# Nanobody replacements at the surface of a Nocardioides SsgA family regulator

The surface covered by this nanobody spanned strands, helices and loops of the SsgA family sporulation/cell division regulator from Nocardioides, and mixed hydrophobic side chains with acidic ones. All structures and changes in binding were computed rather than measured.

Target sequence: MDARGRSVELPAGLRYDPLDPWAVEIAFGRTGEEVRWLIGRELLMVGRTDPVGEGDVLVSPSIDERGRASVILELCSPSGRLIAQLSTRELTAFLDRTVAAVPPGTEQVDLDRLVAALVSASE

Starting nanobody: QLQLQESGPGLVKPSETLSLTCTVSGGSVLSVGVLWGWIRQPPGKGLEWIGHIRYRGYTNYNPSLENRVTISVDTSKNQFSLKLSSVTAADTAVYYCARLEITFNYPDRELIVYRGQGTLVTVSS

Computed backbone of the complex, before any changes:
Amino acid sequence: MDARGRSVELPAGLRYDPLDPWAVEIAFGRTGEEVRWLIGRELLMVGRTDPVGEGDVLVSPSIDERGRASVILELCSPSGRLIAQLSTRELTAFLDRTVAAVPPGTEQVDLDRLVAALVSASE
Amino acid sequence: QLQLQESGPGLVKPSETLSLTCTVSGGSVLSVGVLWGWIRQPPGKGLEWIGHIRYRGYTNYNPSLENRVTISVDTSKNQFSLKLSSVTAADTAVYYCARLEITFNYPDRELIVYRGQGTLVTVSS
Repeated sequence: MDARGRSVELPAGLRYDPLDPWAVEIAFGRTGEEVRWLIGRELLMVGRTDPVGEGDVLVSPSIDERGRASVILELCSPSGRLIAQLSTRELTAFLDRTVAAVPPGTEQVDLDRLVAALVSASE
Repeated sequence: QLQLQESGPGLVKPSETLSLTCTVSGGSVLSVGVLWGWIRQPPGKGLEWIGHIRYRGYTNYNPSLENRVTISVDTSKNQFSLKLSSVTAADTAVYYCARLEITFNYPDRELIVYRGQGTLVTVSS
């Protein structure tokens, strides 16, 4: 992705770790040169039907050149903006596997991390 | 700018329901990827997580309180609220509402907390 924010349909590797249930890892690019992002699972779920996102990550429904449902990811980093397009069908199949592993609403906030964050916020 | 403000009665009688509201400004209670939470600090003790609610109404409550706690959202007023039933003197505490945000960027994932100023609720006869 260059700083001009051009849209590129890249091969994307999706990974989900049930021990980090809030996030999906998406890798863009070739092996050894991958750009990796952690993206909220709920953003990906909702973004298939409604534009959502805050800060560096925007997810929205779209239609590809052949009229098939797609999802647009707009990802901003210090090096520029990446716009990626994912098949809604493939993303849905992936998300369904994550739901089987960790159903929505059962994600836990790590209490040690919560306490650490509360101490930092009180500074 | 995001602001969170607790409101509700400062005095509640034993066995009644403690009811607090958090008014959110500078953001939306419907934000995806955000948890809206309640935390309390009893006098002379540490912080205790009560629970949270997020988009689509999913809730997660502290197991020690879960049979007495309800957290809900009023989207028309951009508010979320806490009800804690059957209170006793042990529920006397400073109550804080909070927005819990998990960052989703490489290289780090952190839990960031934005909280209100807190409101003292005293449970007394």

Numbering is sequential along each chain, with no antibody scheme. Residues belong to the binder unless identified as the target's, and the baseline means the best design so far.

## Trial 1: G33L and D108S

With G33L and D108S, predicted association with the target improved, and both were kept. In CDR1, glycine had only grazed target E42, whereas leucine rested against target G40, L43 and E54. Position 108 in CDR3 made no steady contact either way. Added packing was a plausible cause, although neither replacement was tested alone.

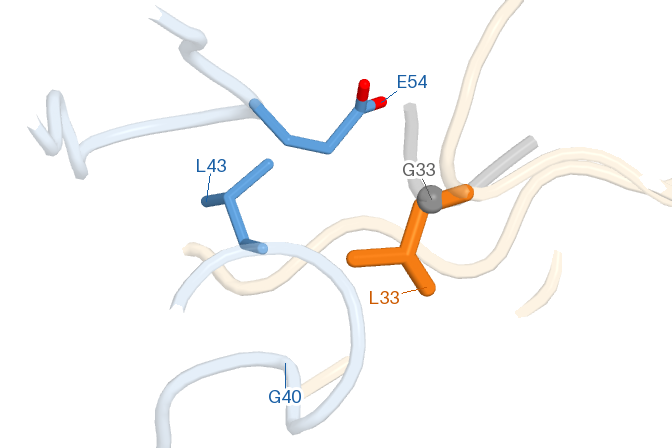
G33L beside target G40, L43 and E54, with the old side chain gray, the new one orange and target residues blue. Throughout, dashed lines are the polar contacts of just the one model drawn; the text counts only contacts that most of the models share.

## Trial 2: V32L and L33R

The V32L/L33R variant had far lower predicted affinity than the baseline. V32 had nestled against target E42, V46 and V52, next to the L33 site. The variant could not be placed reliably, so crowding or a partly buried charge in CDR1 remained guesses.

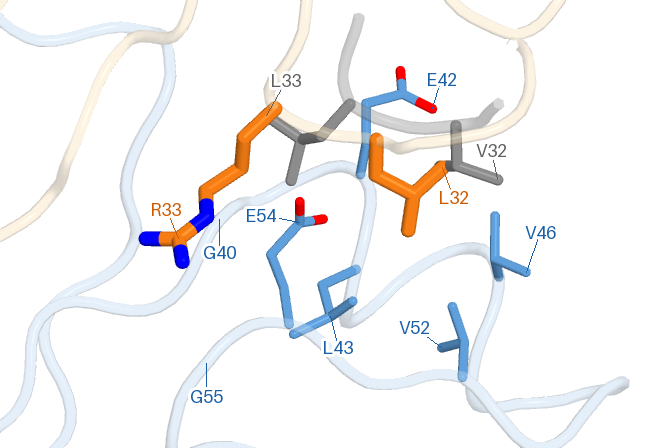
V32L and L33R near target G40, E42, L43, V46, V52 and E54.

## Trial 3: I102K and Y106N

In the I102K/Y106N variant, the modelled interaction was greatly weakened. In CDR3, I102 had touched target W22, and Y106 had covered target V35, W37 and S77. No dependable binding geometry emerged. Trading these largely nonpolar side chains for charged and polar ones may have cost packing.

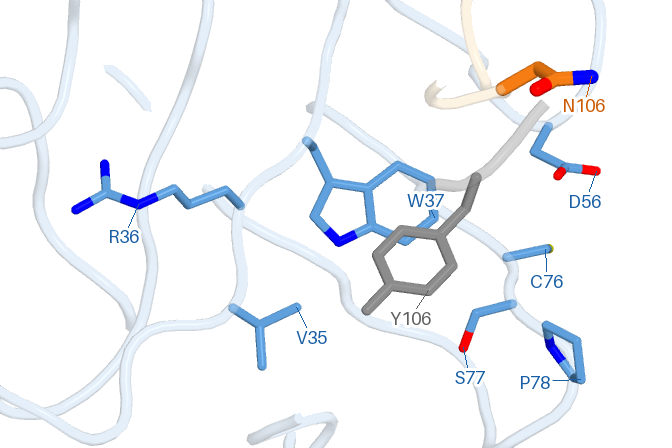
Y106N laid onto the earlier design's pose, near target V35, W37, D56 and S77.

## Trial 4: Y106G

With Y106G, predicted association seemed to hold, and the baseline stayed unchanged. The ring's contacts and a hydrogen bond to target D56 gave way to a backbone-to-backbone hydrogen bond with target L38. That link to a strand may have offset the losses.

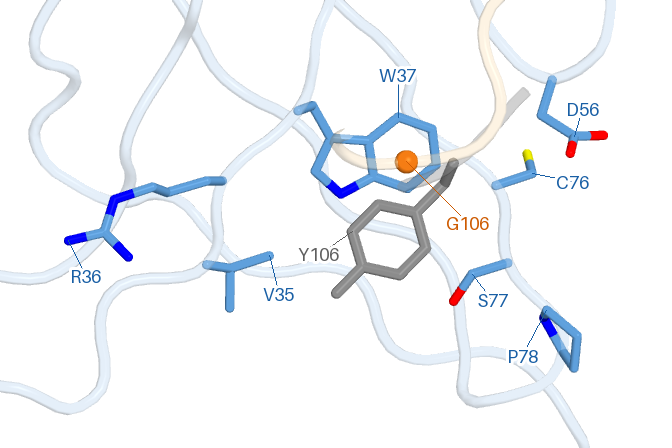
Y106G near target V35, W37, D56 and S77.

## Trial 5: I102L, Y106G and L111F

The I102L/Y106G/L111F variant had higher predicted affinity and became the baseline. L102 maintained contact with target W22, and G106 again bonded to target L38. Position 111, also in CDR3, switched from target R113 and L114 to target W22. Since Y106G alone had been neutral, better hydrophobic packing around the tryptophan was a reasonable inference.

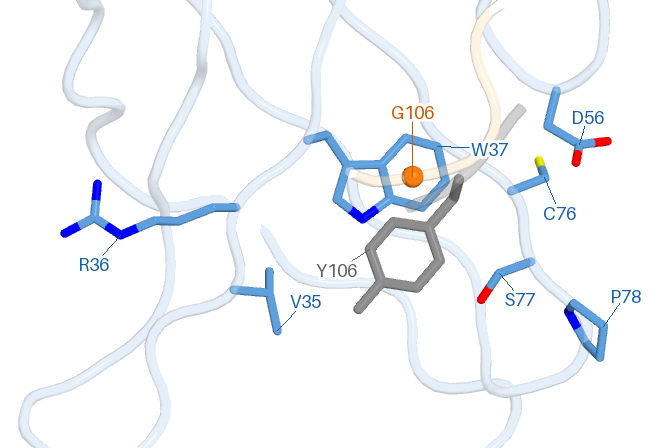
Y106G with target V35, R36, W37 and S77.

## Trial 6: L33G, L100I and G106Y

In the L33G/L100I/G106Y variant, the computed interaction was weakened. Position 33 exchanged packing against target G40 and E54 for a backbone hydrogen bond to target E42. Y106 lost the backbone link to target L38 but bonded to target E25, while position 100 still touched target L114. Losing leucine 33 was a plausible but unisolated cause.

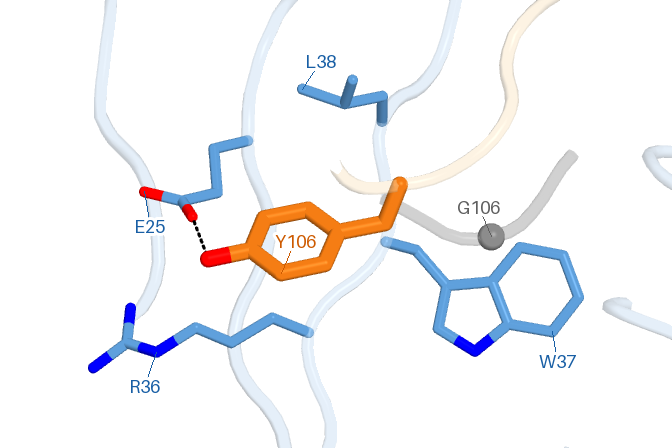
G106Y near target E25, R36, W37 and L38.

## Trial 7: L100Q

With L100Q, predicted association deteriorated. Both side chains at this CDR3 position met target L114, so the contact survived while its chemistry changed. A polar amide probably suited that helical leucine less well than a hydrocarbon did.

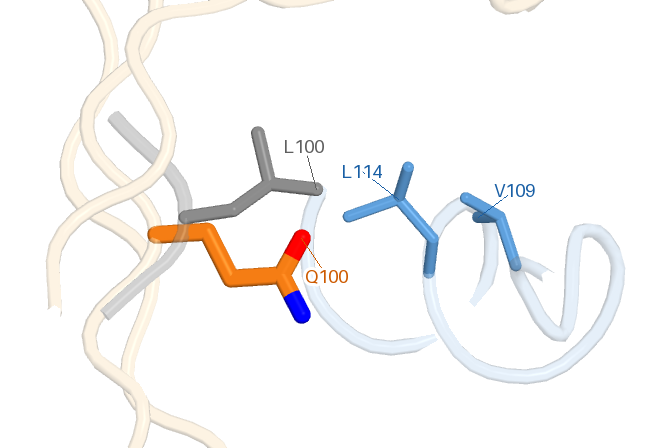
L100Q beside target V109 and L114.

## Trial 8: L33W, L35D and L102F

The L33W/L35D/L102F variant had far lower predicted affinity than the baseline. L33 had contacted target G40 and E54, while L35 and L102 both leaned on target W22. The new complex was too uncertain to interpret, though oversized rings or a carboxylate beside the tryptophan could have contributed.

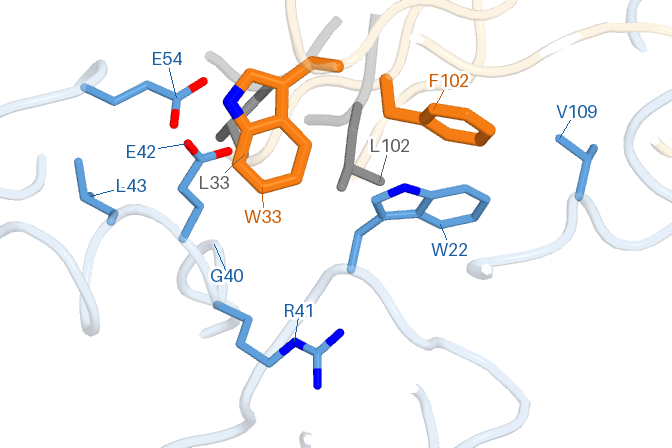
L33W and L102F near target W22, G40, L43 and E54.

## Trial 9: R109K

In the R109K variant, the predicted interaction was strengthened, and lysine joined the baseline. Both residues at this CDR3 position touched target D20 and formed a salt bridge with it. Positive charge suited that acidic loop residue, but the contacts did not explain the preference for lysine.

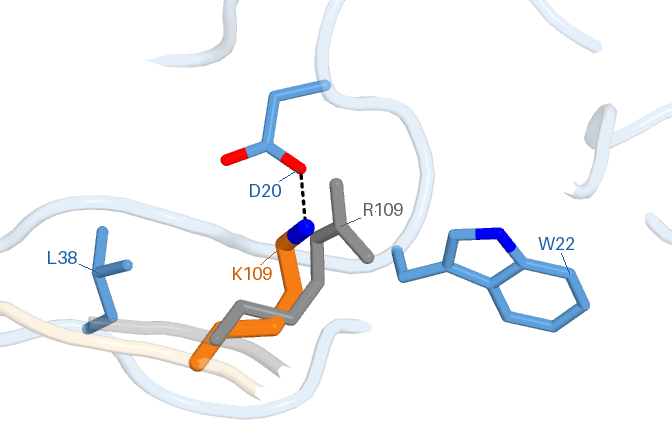
R109K near target D20, W22 and L38.

## Trial 10: R54Y and Y58G

With R54Y and Y58G in CDR2, modelled association deteriorated. Y54 still touched target W22, but replaced salt bridges to target E42 and E107 with a hydrogen bond to the former. G58 gave up the ring that had lain against target P104 and G105. Either replacement could have been responsible.

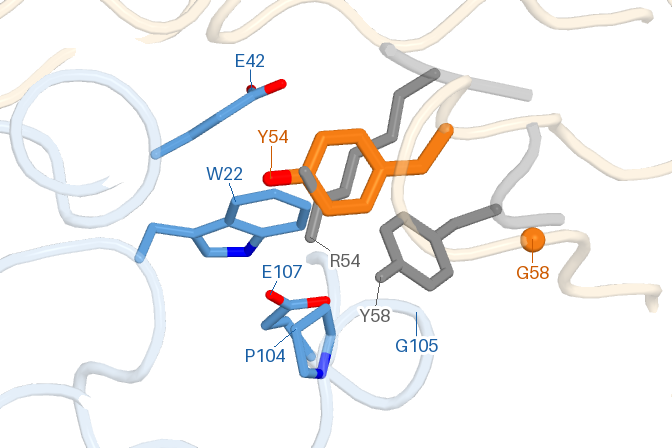
R54Y and Y58G near target W22, E42, P104, G105 and E107.

## Trial 11: N60D and L102P

The N60D/L102P variant had much lower predicted affinity than the baseline. Position 60 in CDR2 lost its faint contact with target G105 and E107, and position 102 left target W22. The bond from G106 to target L38 also vanished, suggesting that proline may have distorted CDR3.

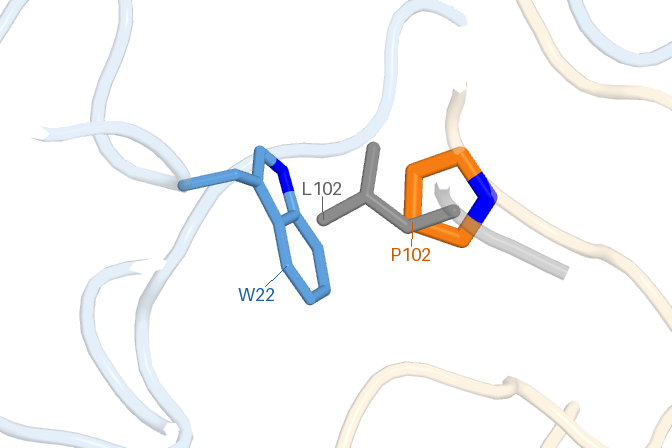
L102P beside target W22.

## Trial 12: L33F

In the L33F variant, the computed interaction was weakened. Phenylalanine kept leucine's contacts with target L43 and E54 and added target G40 and E42, but V32 lost target V46. The larger ring may have displaced its neighbor, so touching more residues need not have meant a better fit.

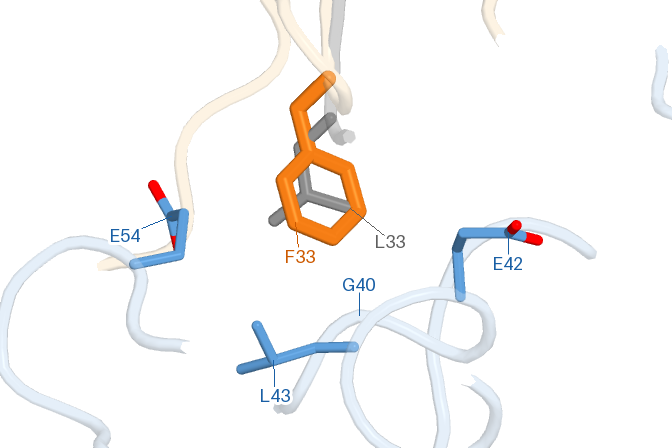
L33F among target G40, E42, L43 and E54.

## Trial 13: R56K, T103S and F104P

With R56K, T103S and F104P, predicted association deteriorated sharply. F104 had covered target A23, L38, I39 and G40, whereas proline merely brushed target L38. Position 56 lost its salt bridge to target E42, and position 103 its light touch on target E54. Bonds from G106 and K109 also disappeared, consistent with wider disruption of CDR3.

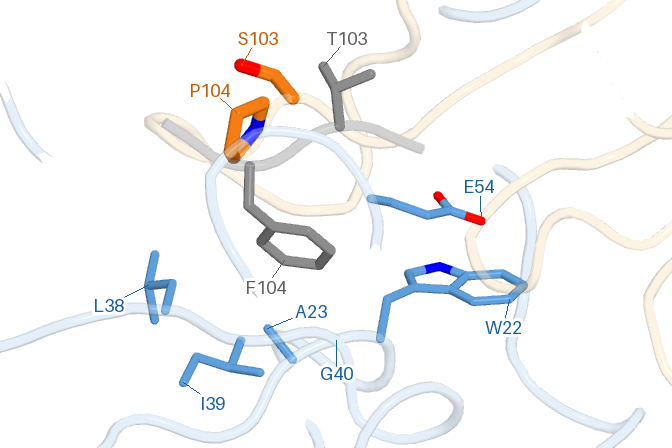
F104P and T103S near target A23, L38, I39, G40 and E54.

## Trial 14: T103L and G106Y

The T103L/G106Y variant had far lower predicted affinity than the baseline. Position 103 lost its slight contact with target E54. Tyrosine only skimmed target V35, R36 and L38, without glycine's backbone bond. That bond may have mattered more by this stage, but the contacts left the size of the drop unexplained.

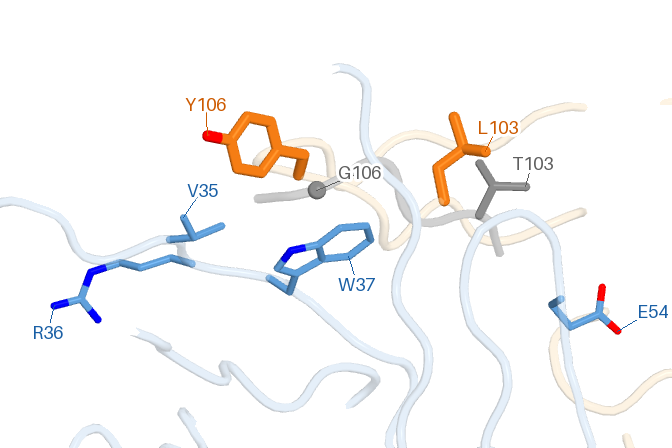
G106Y and T103L near target V35, R36, W37 and E54.

## Trial 15: R54S and T103K

In the R54S/T103K variant, the modelled interaction was strengthened, and both replacements were carried forward. Serine surrendered arginine's salt bridges and its contact with target W22. Lysine, like threonine, only grazed target E54. Meanwhile, Y55 gained a hydrogen bond to target E42, and F104 reached target E54. These adjustments, or lysine's charge near that glutamate, may have outweighed the losses.

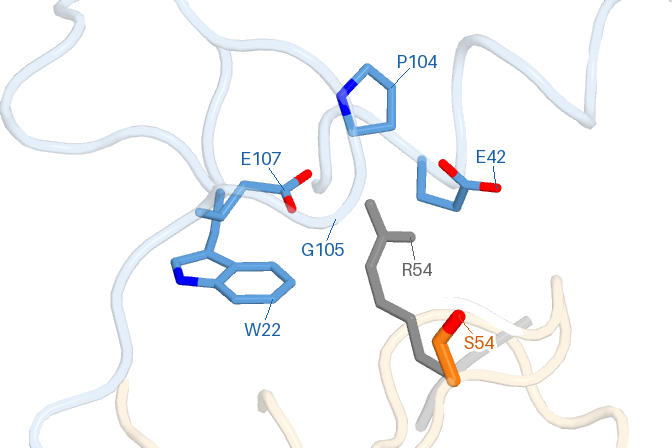
R54S near target W22, E42 and E107.

## Trial 16: L102G and K103R

With L102G and K103R, predicted association deteriorated severely. L102 had rested on target W22 and K103 had brushed target E54, but the variant's placement was unreliable. Because arginine preserved the charge, losing the leucine and loosening the loop seemed the likelier cause.

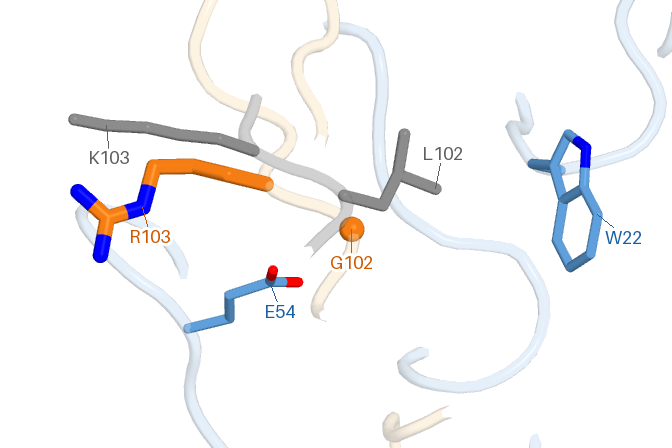
L102G and K103R beside target W22 and E54.

## Trial 17: R56G

Variant R56G had predicted affinity similar to the baseline and was not adopted. This CDR2 position lost its salt bridge to target E42, while L33 gained a backbone hydrogen bond to that glutamate and contact with target L43. The bridge was apparently dispensable or compensated for.

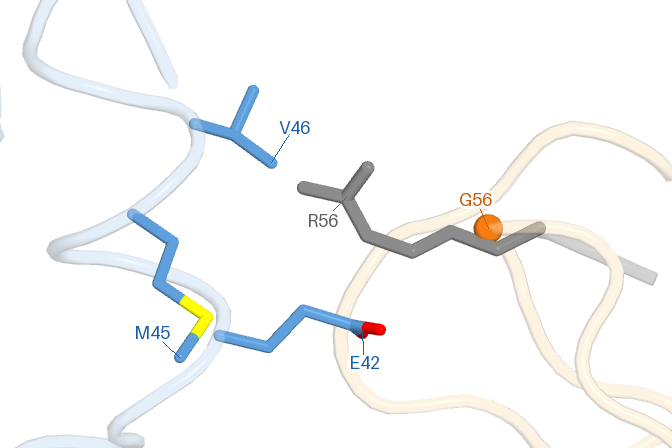
R56G near target E42, M45 and V46.

## Trial 18: F104M and V113I

In the F104M/V113I variant, the predicted interaction was greatly weakened. Methionine still touched target A23, L38, I39 and G40, but lost the packing and backbone hydrogen bond with target E54. Position 113, late in CDR3, retained target L114 and L118. A flat ring may have fitted position 104 better, although crowding by isoleucine could not be excluded.

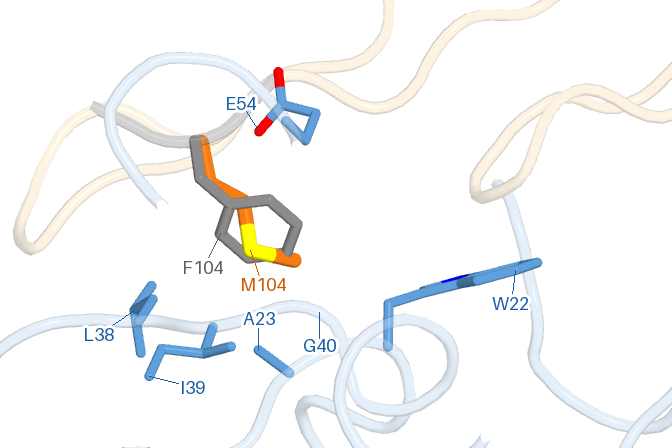
F104M near target A23, L38, I39, G40 and E54.

## The final design and what the predictions favored

The best design came from trial 15 and carried G33L, R54S, I102L, T103K, Y106G, D108S, R109K and L111F. Its predicted binding was far better than the starting nanobody's, with moderate confidence in the modelled interface.

Final nanobody: QLQLQESGPGLVKPSETLSLTCTVSGGSVLSVLVLWGWIRQPPGKGLEWIGHISYRGYTNYNPSLENRVTISVDTSKNQFSLKLSSVTAADTAVYYCARLELKFNGPSKEFIVYRGQGTLVTVSS

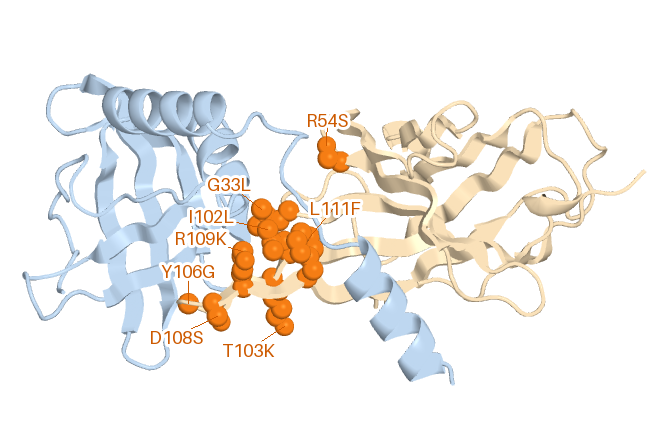
The final complex, with the target pale blue, the binder pale orange and side chains differing from the start as orange spheres.

The predictions favored hydrophobic side chains of well-matched size: L35, L102 and F111 around target W22, F104 across target L38 to G40, and V32 and L33 near target L43 and E54. Leucine was preferred to glutamine at 100, while V113 and framework L47 and W49 covered the helical stretch from target L111 to V119. Several of these preferences rested on contacts or combined replacements.

Among polar contacts, the favored design paired K109 with target D20 and the G106 backbone with target L38, whereas the salt bridges from positions 54 and 56 appeared expendable. The predictions disfavored phenylalanine at 33, along with combinations that put lysine, glycine or proline at 102, placed an acid at 35, or removed the ring at 104.